Researcher: A loop glutamate of our target, thioredoxin 1 from Sphingobacterium, sits among an arginine, a tryptophan and a tyrosine of the starting nanobody.

The target sequence is: MARIIKFEKNDCAPCAQVSAYLDNKGISYETINPFDEPELAVKFKVRTVPTVIVLDGEEIKHRIIGFKPEELEVAVTQ

The starting binder is: QVQLVESGGALVQPGGSLRLSCAASGFPDGLNSMRWYRQAPGKEREWVAGIYKIIGLISYEDSVKGRFTISRDDARNTVYLQMNSLKPEDTAVYYCAKEERVSYSYYIQYWGQGTQVTVSS

Modelled complex:
Amino acid sequence: MARIIKFEKNDCAPCAQVSAYLDNKGISYETINPFDEPELAVKFKVRTVPTVIVLDGEEIKHRIIGFKPEELEVAVTQ
Amino acid sequence: QVQLVESGGALVQPGGSLRLSCAASGFPDGLNSMRWYRQAPGKEREWVAGIYKIIGLISYEDSVKGRFTISRDDARNTVYLQMNSLKPEDTAVYYCAKEERVSYSYYIQYWGQGTQVTVSS
């Protein structure tokens, strides 16, 4: 199972671009608002939205800050 | 029509245990990504624990780790919060919460009405 977290907030255009990208690829992901769940933001060292975290087990394999489709493609195809 | 109903709040002594329940109905994705929050008098609502089904993650706020356990029963559409070794600072109204995405730009967070937990000697 892919372990992808997208940190987001409402009314965030680049967050929406990330969601559209992932949905169009048929990729499942969890969404977290770091202002609602700050302990998770601290745990994953997330300071801005959107930030996509790709996990391999307990390890962060990829961190993509902002809407970066080339980086997203690499992260979700491995 | 979506609905979240918490139950199980009570008055308990320090060191006691309590199990809260959150029954969910009407959500298309069932129990995906359920969360517990609490709000003590005069304080902001704070996240306590989450169970994030899509990625298989369970996570807790630091002060409850080792004492609280979140779990779910998909057959009953219910999420639980088992609270052990309760302390006076755990006194709060406990809410379960669930997100429903409306568009790429927007989600709505739904809340139950809350259940009161009081820990006093």

How do they meet?

Modeller: All structures and outcomes here are computed, not measured, and may be mistaken. Numbering runs sequentially along each chain, without an antibody scheme. That glutamate is target E37, met by binder R35, W47 and Y52. The binder's CDR2 lies against the strands carrying target I5 and E30, while CDR3 reaches the loop around target N10 and the following helix.

Researcher: What does the first round's change, Q109I in CDR3, do?

Modeller: It comes out behind the start in the prediction. The glutamine has no lasting contact, whereas isoleucine rests on target P34 and F35 and forms a backbone hydrogen bond with target R47. The binder also shifts, so these contacts may come at the expense of the overall fit.

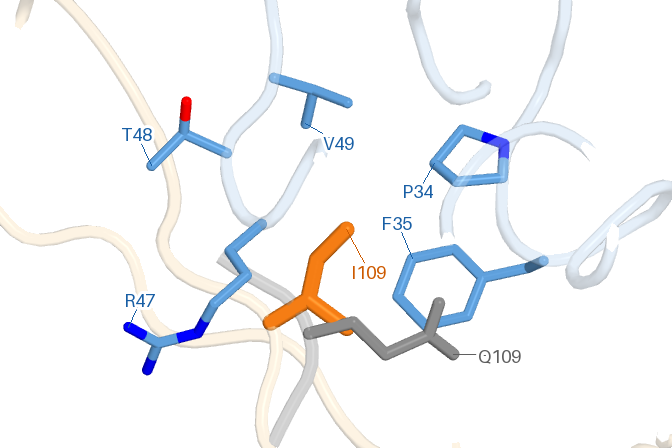
Q109I near target P34, F35 and R47, with the old binder overlaid on the new pose, the old side chain gray, the new orange and target residues blue. Here and below, any dashes link polar atoms that lie close in one sampled model; the text counts only contacts that most of the models share.

Researcher: And Y52E+Y104N, in CDR2 and CDR3?

Modeller: The pair underperforms badly in silico, with no reliable placement on the target. Binder Y52 had covered target E30, E37 and L40, hydrogen bonding to E37, and binder Y104 had lain along the target helix from A16 to D23. Both rings go, and a negative charge arrives beside two target glutamates, but either change could be responsible.

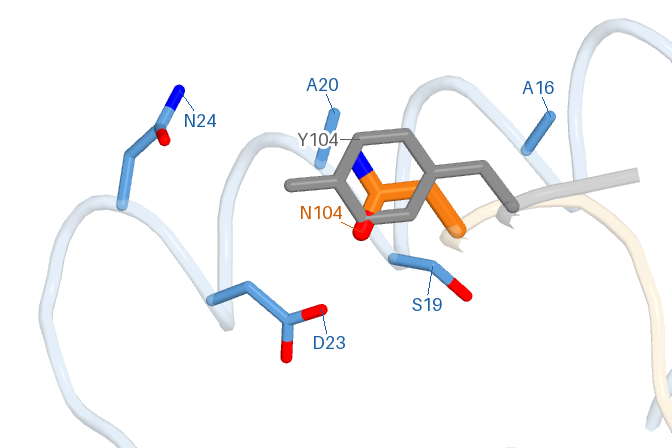
Y104N overlaid on the earlier pose, beside target A16, S19, A20 and D23.

Researcher: What about S33I+R35K in CDR1?

Modeller: That comes out far behind in the prediction, and its pose is uncertain. Binder S33 had hydrogen bonded to target E30, while binder R35 had linked the target's T31 backbone to a salt bridge with its E37. Isoleucine lacks a hydroxyl, and lysine keeps the charge without arginine's spread of donors. Either loss might matter.

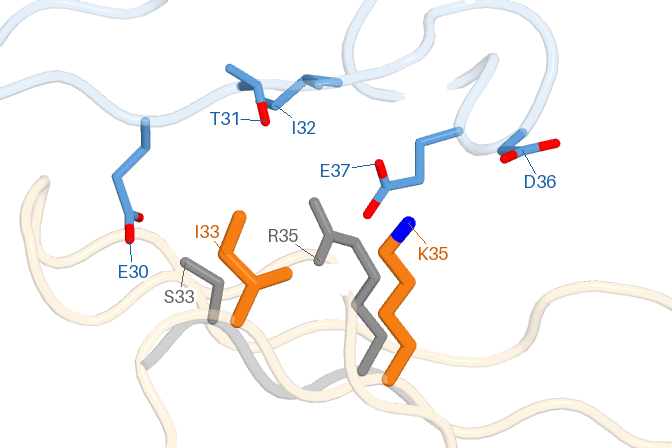
S33I+R35K with target E30, T31 and E37.

Researcher: How does Y52R fare?

Modeller: It underperforms the start in silico. Arginine makes salt bridges with target E30 and E37, but gives up the ring's contact with target L40. It also bonds to the target's T31 backbone as binder R35 loses that bond. Despite new hydrogen bonds elsewhere, matching the charge seems a poor trade for the ring and its neighbor's contact.

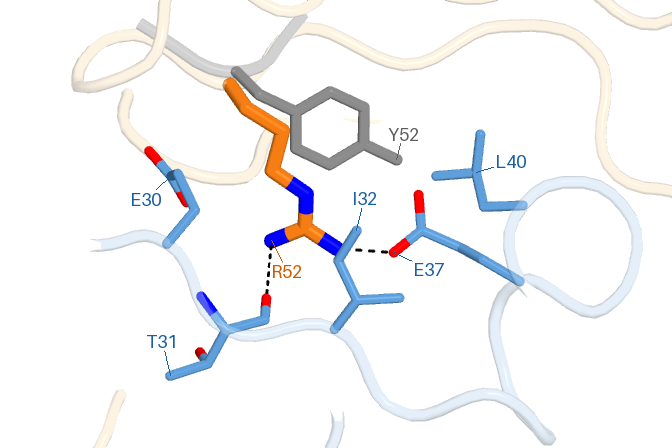
Y52R among target E30, T31, I32, E37 and L40.

Researcher: What happens with I55R+S59V in CDR2?

Modeller: The prediction puts it far behind, without a dependable pose. Binder I55 had nestled against target R3, I4, I5 and E30, while binder S59 only grazed target L40. A long, charged side chain probably suits that partly greasy strand surface poorly, though this round cannot separate the changes.

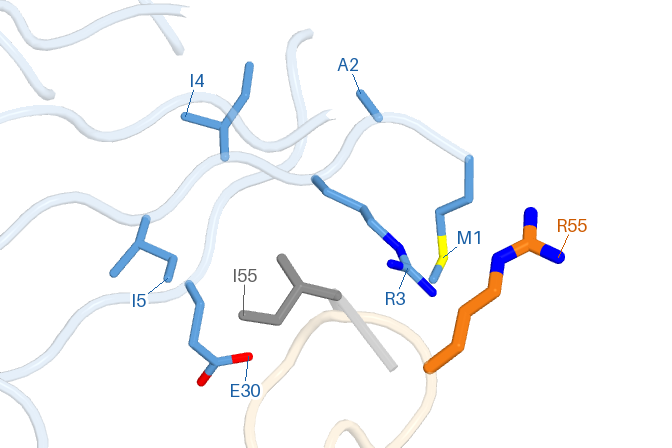
I55R overlaid on the earlier pose, near target R3, I4, I5 and E30.

Researcher: And G56R, next door?

Modeller: It comes out ahead in the prediction and becomes the working design. Glycine hardly reaches target R3, but arginine lies against it, and binder Y106 gains packing and a hydrogen bond with target D11. Arginines can stack their flat ends despite sharing a charge, so the added contact may outweigh the repulsion.

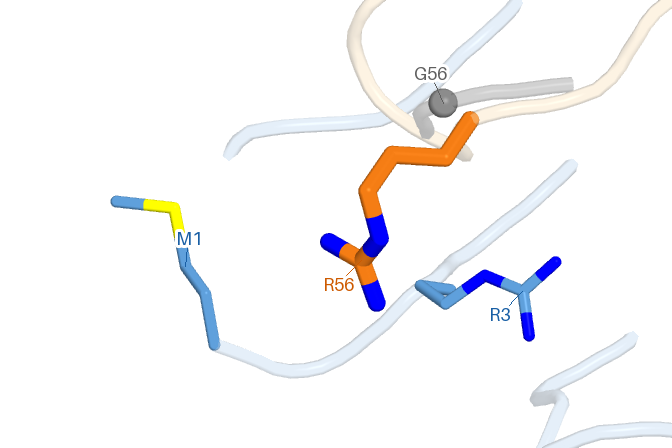
G56R beside target M1 and R3.

Researcher: What does R101A do in CDR3?

Modeller: It underperforms the working design by a wide margin in silico, and no trustworthy pose emerges. Binder R101 had formed a salt bridge with target E8, close to the positive target K6. Alanine offers neither reach nor charge, which suggests the bridge is worth more than that nearby repulsion costs.

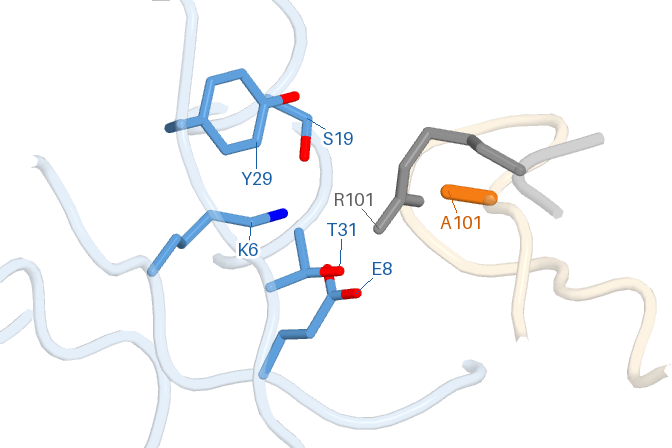
R101A overlaid on the earlier pose, with target K6, E8 and Y29.

Researcher: How about Y107H in the same loop?

Modeller: Histidine comes out behind in the prediction. It keeps the backbone bond to target N10 and adds a hydrogen bond to target E8, but loses tyrosine's packing on target N10 and its bond to target N33. Neighboring contacts rearrange too. The smaller, more polar ring probably fills this spot less well.

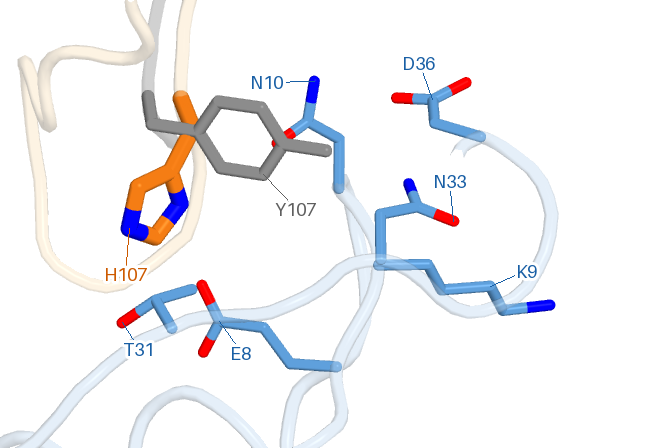
Y107H near target E8, N10, T31 and N33.

Researcher: And R35A+Y106A, across CDR1 and CDR3?

Modeller: In silico it underperforms severely, leaving the binder's position unresolved. The alanines remove binder R35's bonds to target T31 and E37, along with binder Y106's ring against target N10 and D11. Stripping two separate patches plausibly explains the drop, though the share of each is unknown.

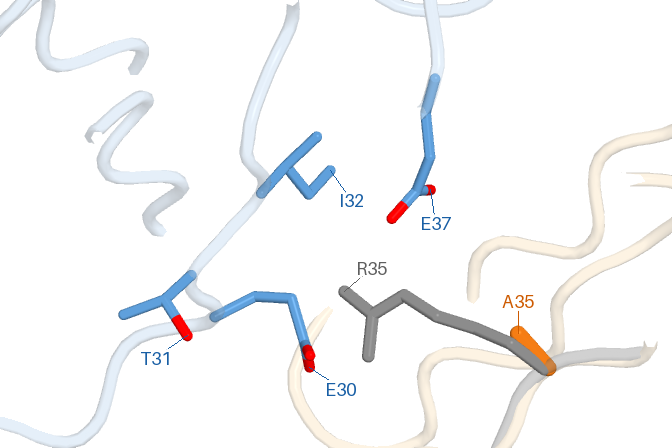
R35A overlaid on the earlier pose, beside target T31 and E37.

Researcher: What about I55Q alone?

Modeller: It falls far behind in the prediction, with no convincing pose. Isoleucine had a backbone bond to target R3 and lay over target R3, I4, I5 and E30. Glutamine is roughly as large but polar and flexible, so a compact hydrophobic side chain appears important here.

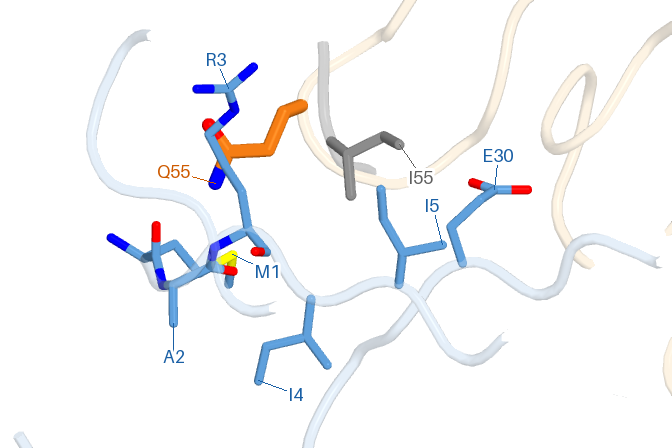
I55Q overlaid on the earlier pose, against target R3, I4, I5 and E30.

Researcher: How does E99Y in CDR3 do?

Modeller: It outperforms the working design in silico and is carried forward with G56R. The glutamate had hydrogen bonded to target T31 while sitting near the acidic target E8 and E37. Tyrosine rests on target T31 and bonds to target D36. Binder W47 and Y52 gain contacts with target E37, although binder Y106 lets go of target D11. Relief of charge repulsion is a likely contributor.

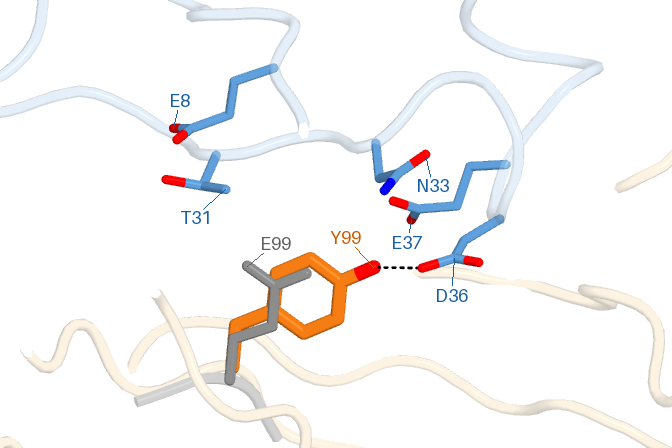
E99Y among target E8, T31, D36 and E37.

Researcher: What does Y52R do on this background?

Modeller: It comes out behind in the prediction again. Arginine forms a salt bridge with target E37 and touches target I32, but lacks tyrosine's contact with target L40. Binder R35 once more yields its bond to the target's T31 backbone, and binder S33 loses its bond to target E30. The two arginines may be competing for one acceptor.

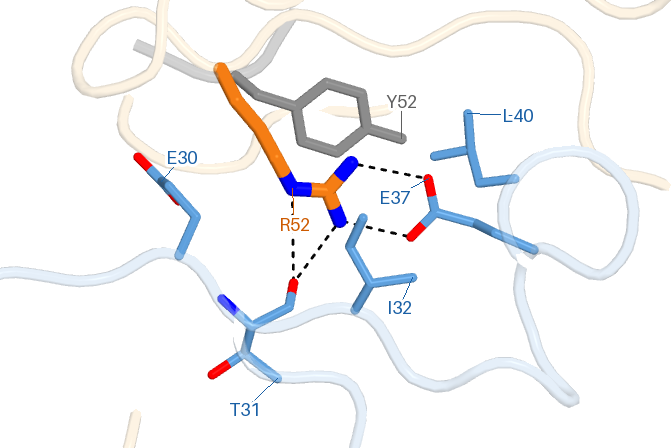
Y52R beside target E30, T31, I32 and E37.

Researcher: And I55M in CDR2?

Modeller: Methionine underperforms heavily in silico. The backbone bond to target R3 and the packing on target I5 remain, but the side chain leaves target R3, I4 and E30 for target I32 and F44. Binder L57 loses its own contact with that phenylalanine. Being hydrophobic seems insufficient, and isoleucine's branched shape probably matters as well.

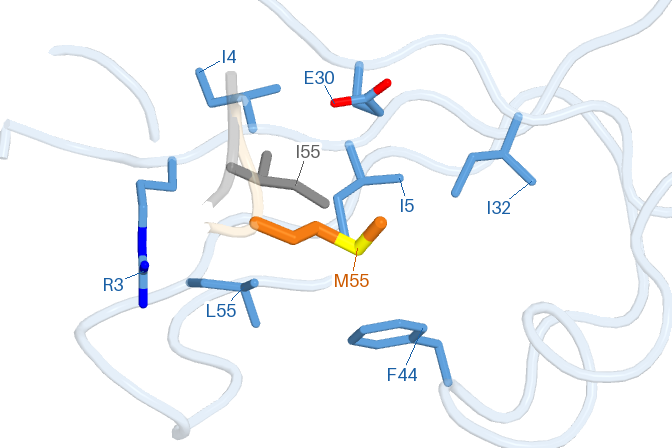
I55M with target R3, I5, I32 and F44.

Researcher: What comes of I108K in CDR3?

Modeller: It comes out about level in the prediction, so isoleucine stays. Neither side chain holds a lasting contact with the target, which probably explains why even a new charge makes so little difference.

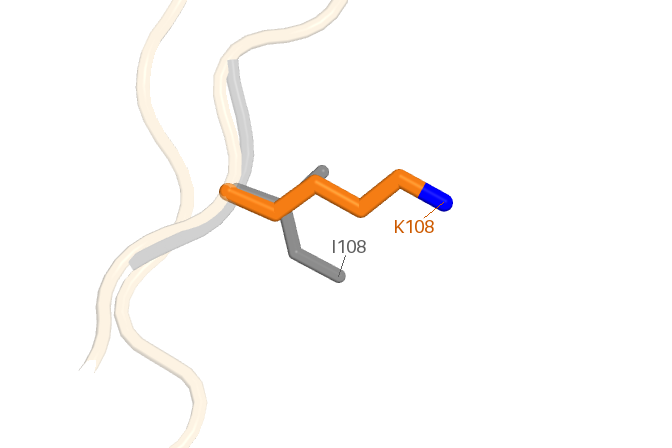
I108K, with no target residue near enough to be drawn.

Researcher: And Y107F beside it?

Modeller: The two perform about equally in silico, and tyrosine is retained. Phenylalanine keeps the packing on target E8, K9, N10 and T31 and the backbone bond to N10, while simple contact replaces the hydrogen bond to target N33. Taken with histidine, this suggests the six-membered ring matters more than its hydroxyl.

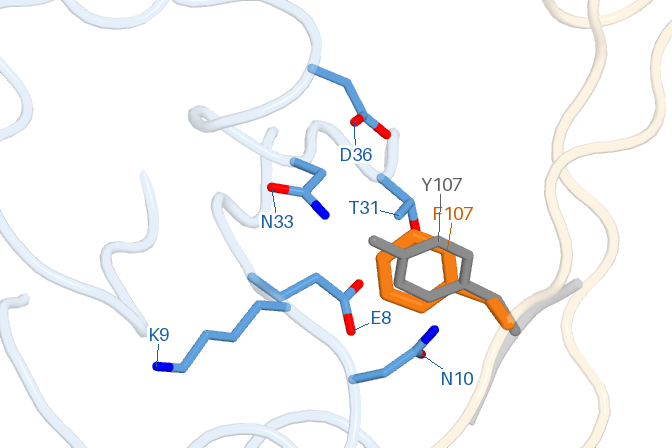
Y107F against target E8, K9, N10, T31 and N33.

Researcher: How about Y106F?

Modeller: The prediction shows essentially a tie, and the change is not kept. Tyrosine touches target N10, and phenylalanine touches both that and target D11, while binder W47 loses its hydrogen bond to target E37. This hydroxyl also looks dispensable in the working design.

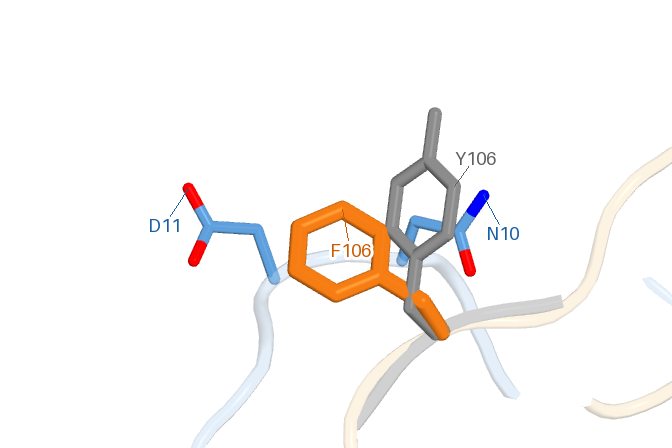
Y106F next to target N10 and D11.

Researcher: What happens with Y52R+Y99K, in CDR2 and CDR3?

Modeller: Together they come out far behind in the prediction. Binder R52 again trades target L40 for I32 and a salt bridge with E37. Lysine gives up binder Y99's packing on target T31 and its bond to target D36. Both new side chains bond to the target's T31 backbone, which binder R35 releases. Y52R alone costs less, so lysine seems to add harm here, perhaps by crowding positive charges together.

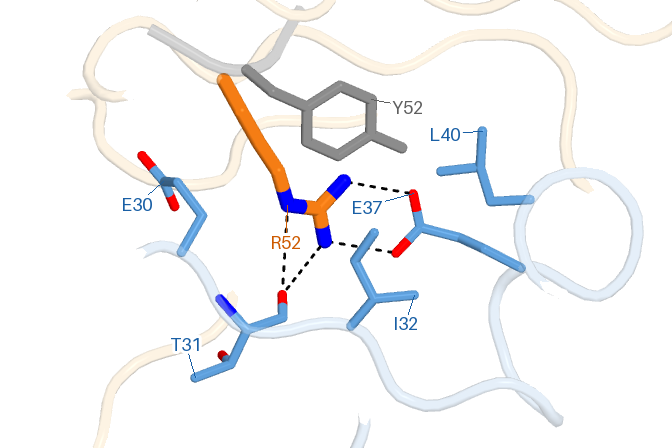
Y52R from the paired change, near target E30, T31, I32 and E37.

Researcher: And S33T+Q109I, in CDR1 and CDR3?

Modeller: This pair outperforms the working design in silico, and both changes are kept. Threonine preserves serine's hydrogen bond to target E30 and adds packing against it. Binder Q109 had only brushed target D36, and isoleucine finds no steady partner. Binder Y52 gains target I32 and binder Y106 regains target D11, while binder Y99 comes off target T31. The contacts point toward threonine's extra methyl, but no round tests it alone.

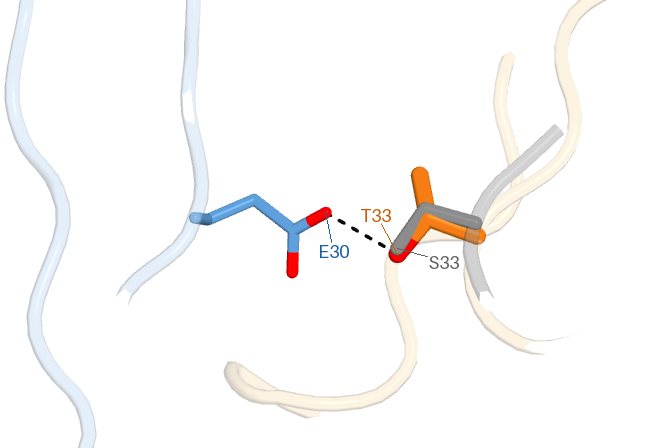
S33T beside target E30.

Researcher: Which design is best overall?

Modeller: The one carrying S33T+G56R+E99Y+Q109I, which comes out far ahead of the start in the prediction and has a confidently modelled interface.

Its sequence is: QVQLVESGGALVQPGGSLRLSCAASGFPDGLNTMRWYRQAPGKEREWVAGIYKIIRLISYEDSVKGRFTISRDDARNTVYLQMNSLKPEDTAVYYCAKYERVSYSYYIIYWGQGTQVTVSS

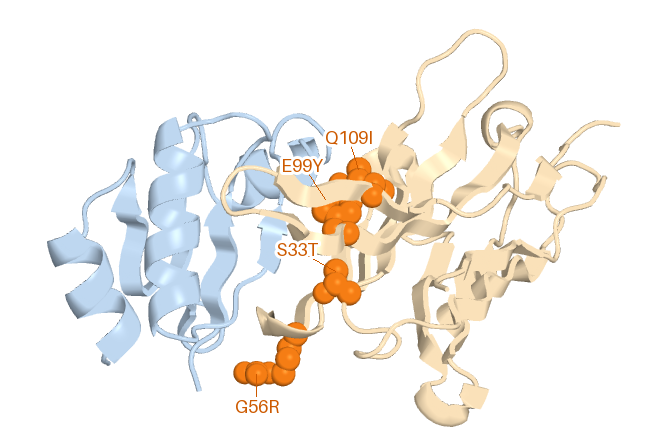
The whole final complex, with the target pale blue, the binder pale orange and side chains that differ from the start as orange spheres.

Researcher: So what does this target want from a binder?

Modeller: Around the target's acidic E30 and E37, the predictions favor a mix of rings and hydrogen bond donors: binder R35, W47 and Y52, with a small hydroxyl side chain at 33. The evidence for 33 and 35 comes only from paired changes, and for 47 only from contacts. Against the target's first strand they favor isoleucine at binder position 55 and arginine over glycine at 56. In CDR3 they favor tyrosine at 99, arginine at 101 to pair with target E8, and either tyrosine or phenylalanine at 106 and 107 around target N10. Binder Y104 covers the helix, though its contribution is never isolated.

The changes to avoid in the binder, by these predictions, are polar or flexible replacements at 55, charges at 52 or 99, alanine at 101 and histidine at 107. Although the site is rich in acids, an extra salt bridge is not expected to help binding when it costs a well-seated ring and a neighbor's hydrogen bond.